Engineer: The target is a BON domain-containing protein from Pseudonocardia sp.

Target sequence: MSERYDPDAGRDPRREALDIETAVGVALGRNTRLHGHRITATAGPEGLLTLTGTVATQALRKEVELTCWTLPGVWTLHDELVVGRSTPHVPVRGAAS

Starting nanobody, numbered sequentially: QVQLQESGGGLVQAGGSLRLSCAASGSTSSIDIMGWYRQAPGKEREFVAGINDDGLTVYADSVKGRFTISRDNDTVYLQMNSLKPEDTAVYYCAAAVLVDTVSRIGPSYWGQGTQVTVSS

Predicted complex (target, then binder):
């Protein structure tokens, strides 16, 4: 029995994009160090995954990159995450990091 | 260019252990992530374990607690304990490089694979 019902399996880019984005959401949601961060993953053609949002530290950014790289269907990761607070903070921003 | 050389595969009885090694050579300063994938006959290649240049690790659920990835400079290891027949597969080393000025991490380089066979 086919594990997927779809007469054009592998040829439905929208369905593949939704599957990848769901897998990213699950994988990132399991990581408690990422709780409270807003990360959006958008799947593109040919295994491109684009990440947007803000993470508090460079270490967390690297953790997100590694997690996403592990996922089936991700070939290229375009990391547009911003390192820093998710909202503007007091003007002492170098110290607030 | 990065070249990956795998070693350590073989035949082992269930419950046994193996240690895989993967040495990277060439332009290794651009490597951001190294890891292991496996492919059993008739199945899609699946992720096993990954490690970045800061020592952060991620494991597939099916191997957590049994497999340990580690890294020493440009060599990555996969210690495989409590092996099961379901772990039988060709194991591939993979390395992803960081593309300059854009945090783009591509699928990059793959080893030729090493066979691991776990007999019951």
């Amino acid at each position: 029995m086919s594990e997927r019902y779809d007469p054009d399996a592998g040829r439905d880019p929208r369905r593949e994009a939704l599957d990848i984005e769901t897998a990213v959401g699950v994988a990132l949601g399991r990581n408690t160090r990422l709780h409270g961060h807003r990360i959006t993953a958008t799947a593109g053609p040919e295994g491109l995954l684009t990440l947007t949002g803000t993470v508090a530290t460079q270490a967390l950014r690297k953790e997100v990159e590694l997690t996403c790289w592990t996922l089936p269907g991700v070939w290229t990761l375009h990391d547009e995450l911003v390192v820093g607070r998710s909202t503007p903070h007091v003007p002492v921003r170098g110290a607030a990091s | 260019q990065v070249q990956l050389q795998e070693s350590g595969g073989g035949l082992v009885q269930a419950g046994g252990s193996l240690r895989l090694s993967c040495a990277a050579s060439g332009s290794t300063s651009s490597i951001d992530i190294m890891g292991w994938y496996r492919q059993a006959p008739g199945k899609e290649r699946e992720f096993v374990a990954g490690i970045n240049d800061d020592g952060l690790t991620v494991y597939a659920d099916s191997v957590k607690g049994r497999f340990t990835i580690s890294r020493d400079n440009d060599t990555v290891y996969l210690q495989m304990n409590s092996l099961k027949p379901e772990d039988t597969a060709v194991y591939y080393c993979a390395a992803a490089v960081l593309v300059d000025t854009v945090s783009r991490i591509g699928p990059s380089y793959w080893g030729q694979g090493t066979q691991v066979t776990v007999s019951s």

Analyst: Every structure and every change in binding here is a prediction, not a measurement.

Engineer: The first mutant makes L56I and I105M in the nanobody. What do the original residues touch, and how does it fare?

Analyst: Leu56, in CDR2, rests against the target's helical residues Glu63 and Leu66. Ile105, in CDR3, grazes target Trp69 and the stretch from Trp75 to Leu77. Predicted affinity is lower than for the starting design, our baseline. No reliable pose emerges, so I can't say why such mild changes hurt.

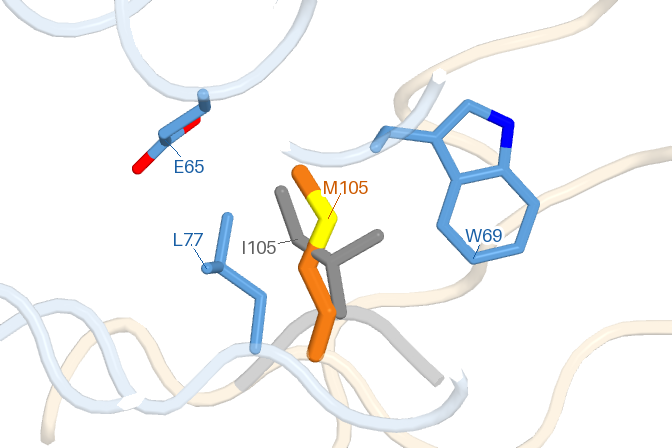
I105M near target Glu65, Trp69 and Leu77, with the old side chain gray, the new one orange and target residues blue. Each close-up shows one of several predicted models, with close polar atoms joined by dashes; only those that persist from model to model count as bonds in the text.

Engineer: What about V102T with I105V, both in CDR3?

Analyst: Val102 has no lasting contact, and Ile105 has only those light ones. The mutant underperforms in silico, and its placement is uncertain. Both substitutions reduce hydrophobic surface, but no contacts tie the loss to that.

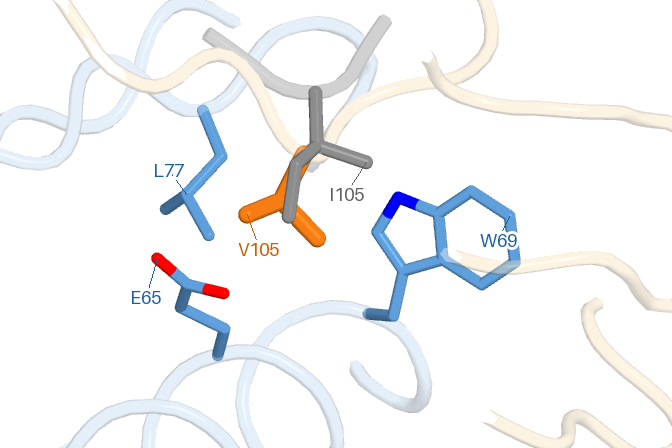
I105V with target Glu65, Trp69 and Leu77.

Engineer: Next come G50W in CDR2 and I105Y.

Analyst: Gly50 just brushes target Leu66, while Ile105 skims Trp69 and its neighbors. Predicted affinity is far lower, with no dependable pose. Two added aromatic rings might crowd the interface, particularly where glycine had no side chain.

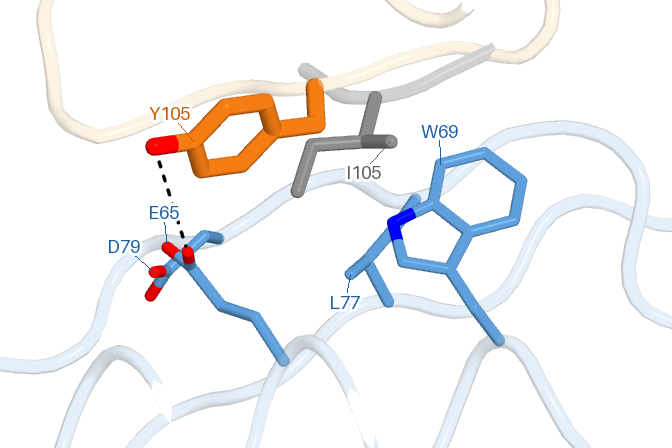
I105Y beside target Glu65, Trp69, Leu77 and Asp79.

Engineer: How does CDR3 take R104M, I105T and P107E?

Analyst: Arg104, Ile105 and Pro107 lie loosely along target residues Trp75 to His78, mostly a strand. This mutant underperforms the baseline in silico and cannot be placed with confidence. Trading a positive charge for a negative one may be unwelcome near target Glu65 and Asp79, though that is conjecture.

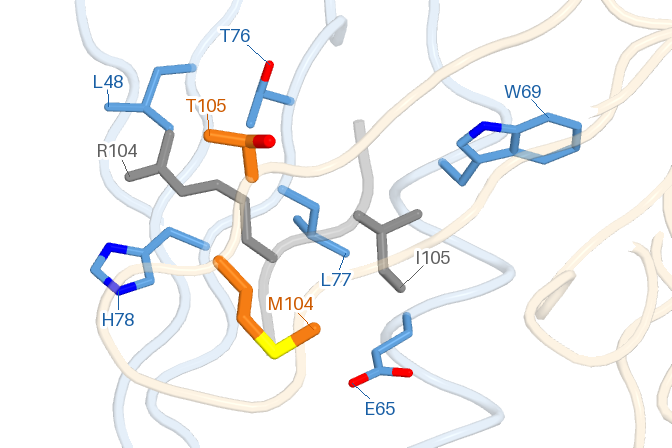
R104M and I105T laid onto the earlier design's pose, with target Glu65, Trp69, Thr76, Leu77 and His78.

Engineer: And D54S, L56A and R104Y together?

Analyst: In CDR2, Asp54 is at the fringe of target Lys62, and Leu56 covers Glu63 and Leu66. Arg104 lightly meets the strand. Predicted affinity comes out lower. Alanine would offer less packing and serine no charge, but the model settles on no pose to confirm either cost.

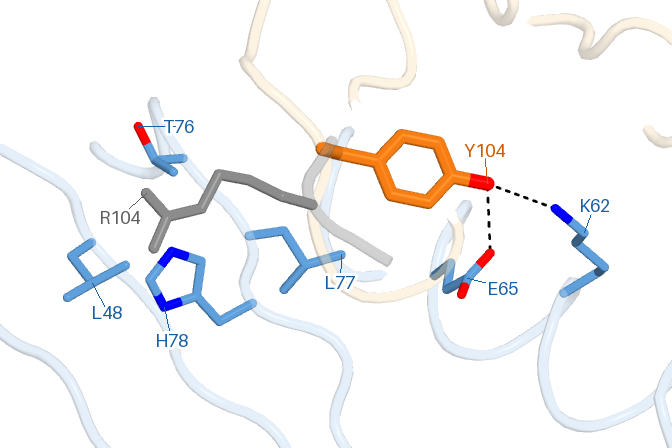
R104Y near target Lys62, Glu65, Thr76, Leu77 and His78.

Engineer: Take L56H, R104N and I105W.

Analyst: These replace the leucine on the target helix and two residues skimming the strand. In silico, the mutant underperforms badly. Its pose is unresolved, leaving the cause open, and the starting design remains the baseline.

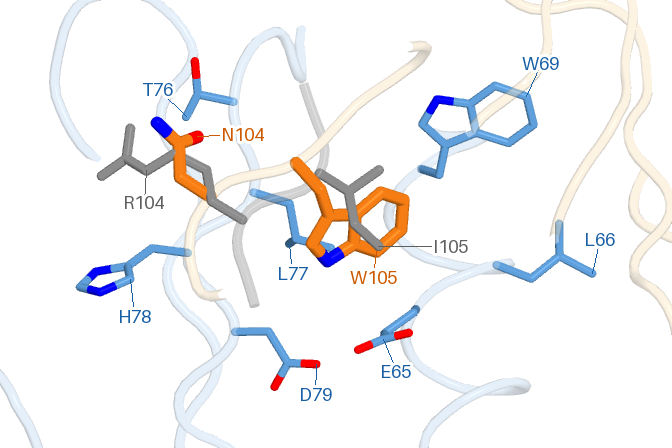
I105W and R104N with target Glu65, Trp69, Leu77 and Asp79.

Engineer: What happens with V99I, S103R and P107M?

Analyst: All are in CDR3. Val99 has no steady partner, Ser103 grazes target Leu77, His78 and Asp79, and Pro107 grazes Trp75 and Thr76. Predicted affinity is far higher, and this becomes the baseline.

Arg103 forms salt bridges with target Glu65 and Asp79, despite nearby Arg61, and pairs its backbone with that of Asp79. Met107 packs against target Trp69 and makes a backbone hydrogen bond with Trp75, while Ile99 only brushes Thr76. In the framework, Tyr37 trades its hydrogen bond to target Trp69 for packing on Trp75.

CDR3 seems to run along the target strand like an added strand of a sheet. Arginine suits the acidic pair, and replacing proline frees a backbone NH, but the three substitutions share the credit.

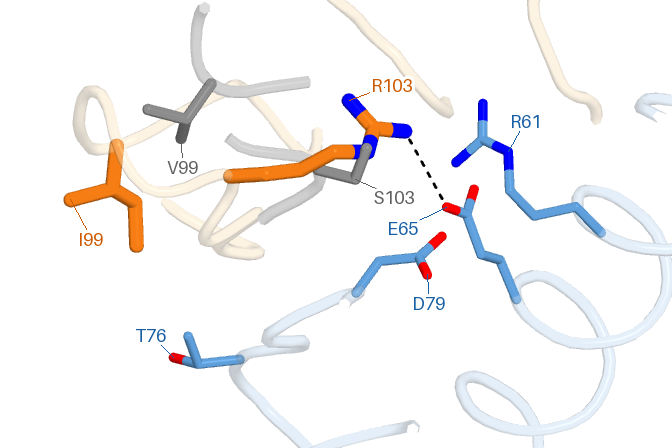
S103R and V99I with target Arg61, Glu65, Thr76 and Asp79.

Engineer: On that baseline, what do N52R, D53T and G106D do?

Analyst: In CDR2, Asn52 sits against target Leu66 and Asp53 forms a salt bridge with Lys62. Gly106 lightly touches target Trp69, Trp75 and Thr76. The mutant underperforms by a wide margin in silico.

The pose shifts. Arg52 bridges to target Glu65 and contacts Lys62 and Leu66, but Arg103 loses its own bridge to Glu65. Thr53 lets go of the target, and Asp106 adds little. The two arginines may compete for one acid, so a new salt bridge need not be a net gain.

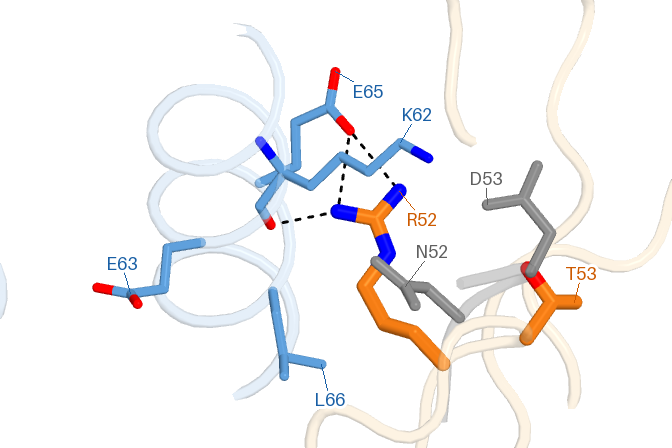
N52R and D53T with target Lys62, Glu63, Glu65 and Leu66.

Engineer: How about L56K with I105F?

Analyst: Leu56 still covers target Glu63 and Leu66. Ile105 now packs against target Trp69 and shares a backbone hydrogen bond with Leu77. Predicted affinity is lower.

In a shifted pose, Lys56 keeps Glu63 but leaves Leu66 and approaches the like charge of target Arg33. Phe105 touches Leu77 without the hydrogen bond or the Trp69 contact. Repulsion and weaker strand pairing could both contribute.

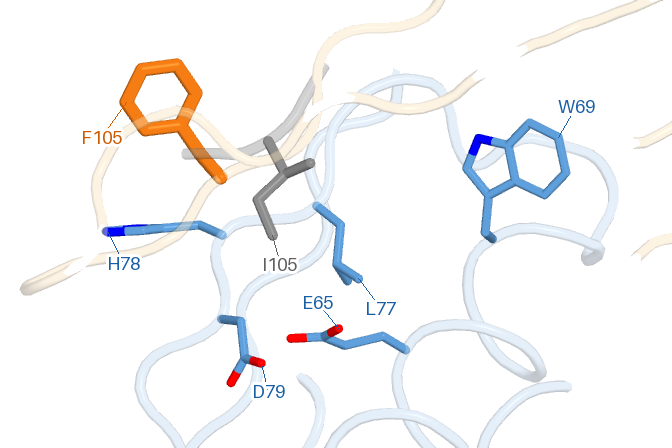
I105F among target Glu65, Trp69, Leu77, His78 and Asp79.

Engineer: Now consider D54E, L56N and V102P.

Analyst: Asp54 has a salt bridge to target Lys62, Leu56 lies on the helix, and the backbone of Val102 hydrogen-bonds to target His78. Here predicted affinity is much lower.

Glu54 touches Lys62 without the bridge, Asn56 loses Leu66, and Pro102, which has no backbone NH, loses His78. Binder Asp32 picks up a bridge to Lys62, apparently too little to offset losses on both helix and strand.

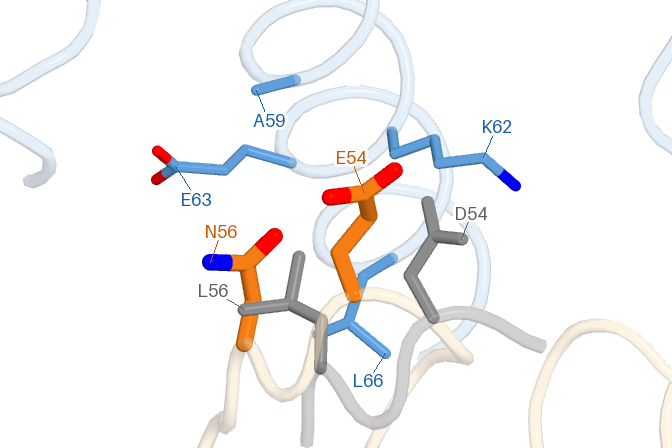
L56N and D54E with target Ala59, Lys62, Glu63 and Leu66.

Engineer: What of N52Q, D53G and I99P?

Analyst: Asn52 contacts target Leu66, Asp53 pairs with Lys62, and Ile99 grazes Thr76. The mutant heavily underperforms in silico and has no trustworthy pose. Glycine cannot keep the salt bridge, and proline might distort CDR3, though neither effect is isolated.

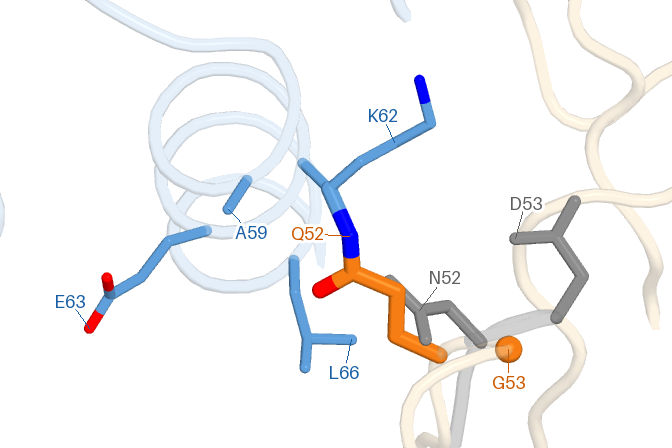
N52Q and D53G near target Ala59, Lys62, Glu63 and Leu66.

Engineer: Suppose we make N52L and R103Y.

Analyst: Asn52 rests on target Leu66, and Arg103 bridges Glu65 and Asp79. Predicted affinity is far below the baseline's. The binder's position is uncertain, but losing the positive charge between two acids is a plausible cause, as is the change at 52.

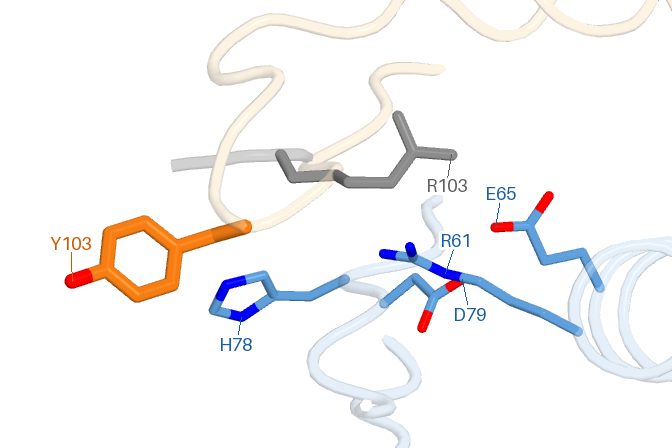
R103Y with target Arg61, Glu65, His78 and Asp79.

Engineer: And N52G, R103H and I105T?

Analyst: That alters the same two residues, plus Ile105, which contacts target Trp69 and Leu77. It underperforms sharply in silico, again without a clear pose. Histidine is shorter than arginine and mostly neutral, so it probably cannot span the acids. Both mutants at 103 also replace Asn52, however, so the blame can't be separated.

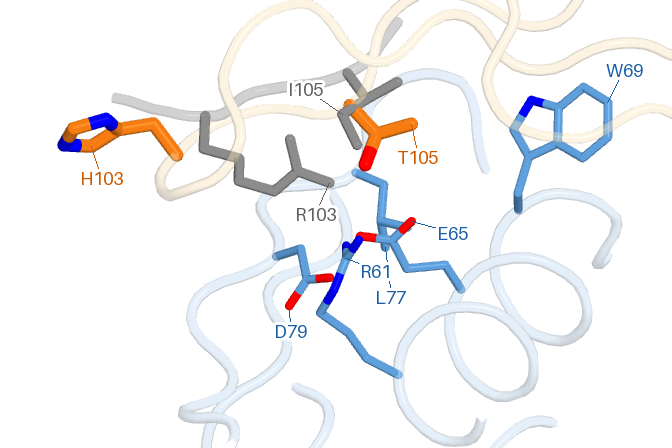
R103H and I105T with target Arg61, Glu65, Trp69, Leu77 and Asp79.

Engineer: What do you see for D32R and G106L?

Analyst: Asp32, in CDR1, sits near the like charge of target Glu65. Gly106 only skims Trp69, Trp75 and Thr76. This mutant outperforms in silico and is the new baseline.

Arg32 has no steady contact, but the repulsion is gone. Leu106 packs against target Glu65 and Leu77 and pairs with the Leu77 backbone. The pose shifts, and CDR3 appears to slide by one residue: Arg104 now holds Glu65 and Asp79, while Arg103 hydrogen-bonds through the backbone to His78. Tyr37 regains its hydrogen bond to target Trp69. Charge relief and added packing may both help.

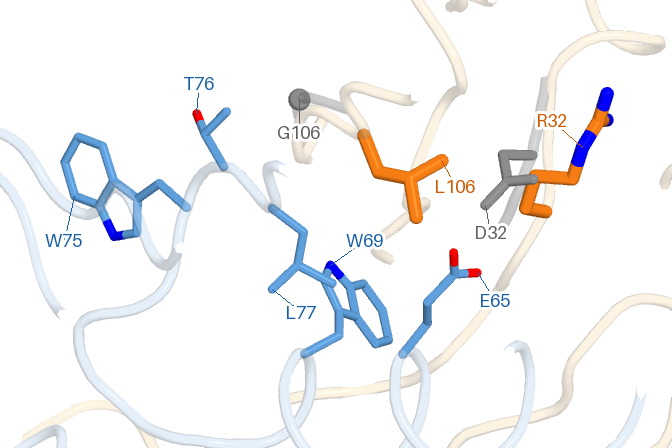
G106L and D32R with target Glu65, Trp69, Trp75, Thr76 and Leu77.

Engineer: From there, what about S29D and R32L in CDR1?

Analyst: Neither Ser29 nor Arg32 holds a steady contact. Predicted affinity is essentially unchanged, so the baseline stays. Asp29 remains unengaged, Leu32 grazes target Glu65, and binder Asp54 loses its packing on Lys62. Position 32 apparently doesn't require a positive charge.

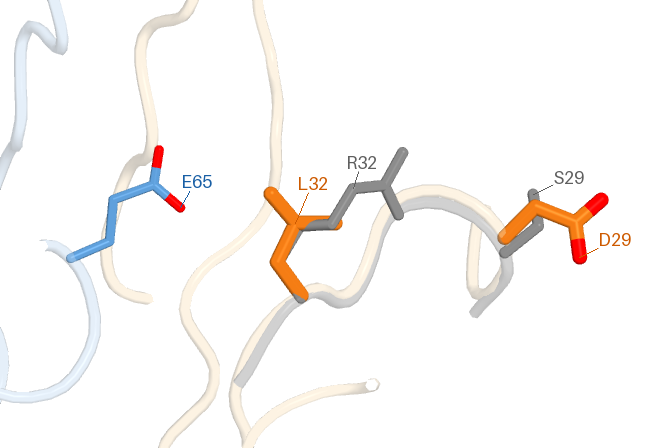
R32L and S29D with target Glu65.

Engineer: How does V58R combine with R104Y?

Analyst: Val58, in CDR2, packs against target Leu66. Arg104 bridges Glu65 and Asp79, lies against Arg61 and pairs with the Asp79 backbone. The mutant performs about as well as the baseline in silico and is not carried forward.

Tyr104 gives up the salt bridges but keeps the packing and backbone bond, and escapes repulsion from target Arg61. Arg58 keeps Leu66, reaches Thr67 and Thr70, and hydrogen-bonds to Thr70. Gains may be balancing losses, or those bridges may matter less than they appear to.

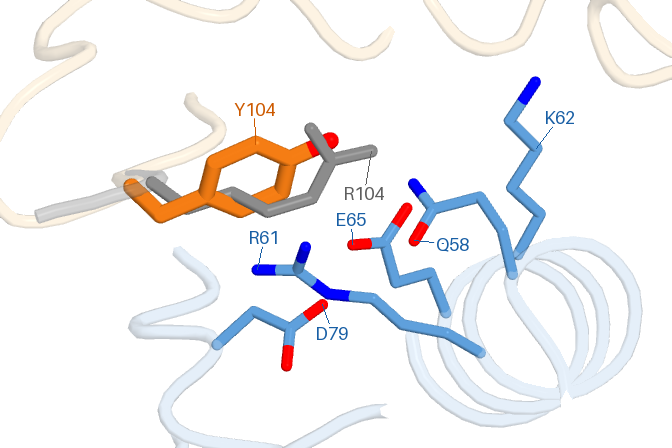
R104Y among target Gln58, Arg61, Lys62, Glu65 and Asp79.

Engineer: And M34F with L56V?

Analyst: Met34, in CDR1, brushes target Trp69, and Leu56 covers Glu63 and Leu66. Predicted affinity holds about level, and the baseline stands. Phe34 and Val56 keep the same contacts, which suggests that a smaller hydrophobic residue can serve at 56.

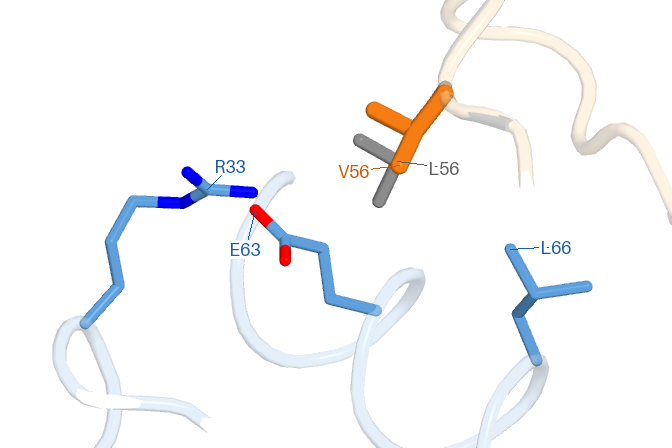
L56V with target Arg33, Glu63 and Leu66.

Engineer: Which design is best overall?

Analyst: The one carrying D32R, V99I, S103R, G106L and P107M. Its predicted affinity is far higher than the starting design's, and its interface is modelled with confidence.

Final sequence: QVQLQESGGGLVQAGGSLRLSCAASGSTSSIRIMGWYRQAPGKEREFVAGINDDGLTVYADSVKGRFTISRDNDTVYLQMNSLKPEDTAVYYCAAAVLIDTVRRILMSYWGQGTQVTVSS

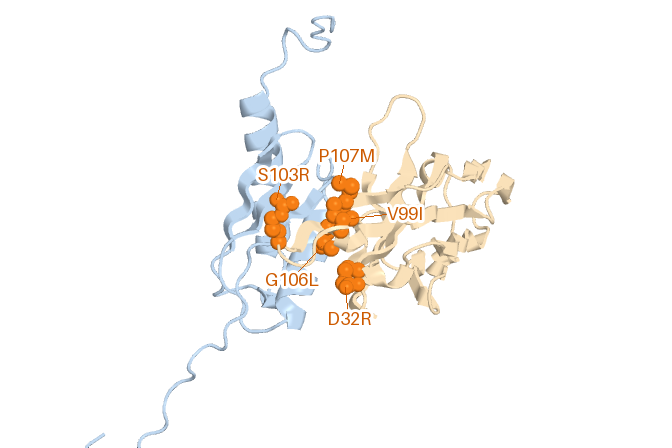
The final complex, with the target pale blue, the binder pale orange and side chains that differ from the start as orange spheres.

Engineer: What does this target want from a binder?

Analyst: The predictions favor hydrophobic cover for the helix face at target Leu66, Trp69 and Thr70. Binder Ile33, Tyr37, Phe47, Leu56, Val58, Ala94 and Ala96 supply it, with Asn52 also against Leu66. Around that patch they favor acids: Asp53 and Asp54 for target Lys62, and binder Asp61 for target Arg30.

They also favor a CDR3 whose backbone pairs with the target from Trp75 to Asp79, in the final design through Arg104, Leu106 and Ser108. Leucine at 106 packs against target Glu65 and Leu77, and Ile105 against His78. An arginine suits the acidic pair Glu65 and Asp79, although tyrosine at 104 is tolerated alongside V58R.

The changes to avoid are inferred from combined substitutions: an acid at 32 near target Glu65, polar or charged residues at 56, loss of Asp53, replacement of Asn52, and proline where CDR3 needs its backbone to pair with the strand.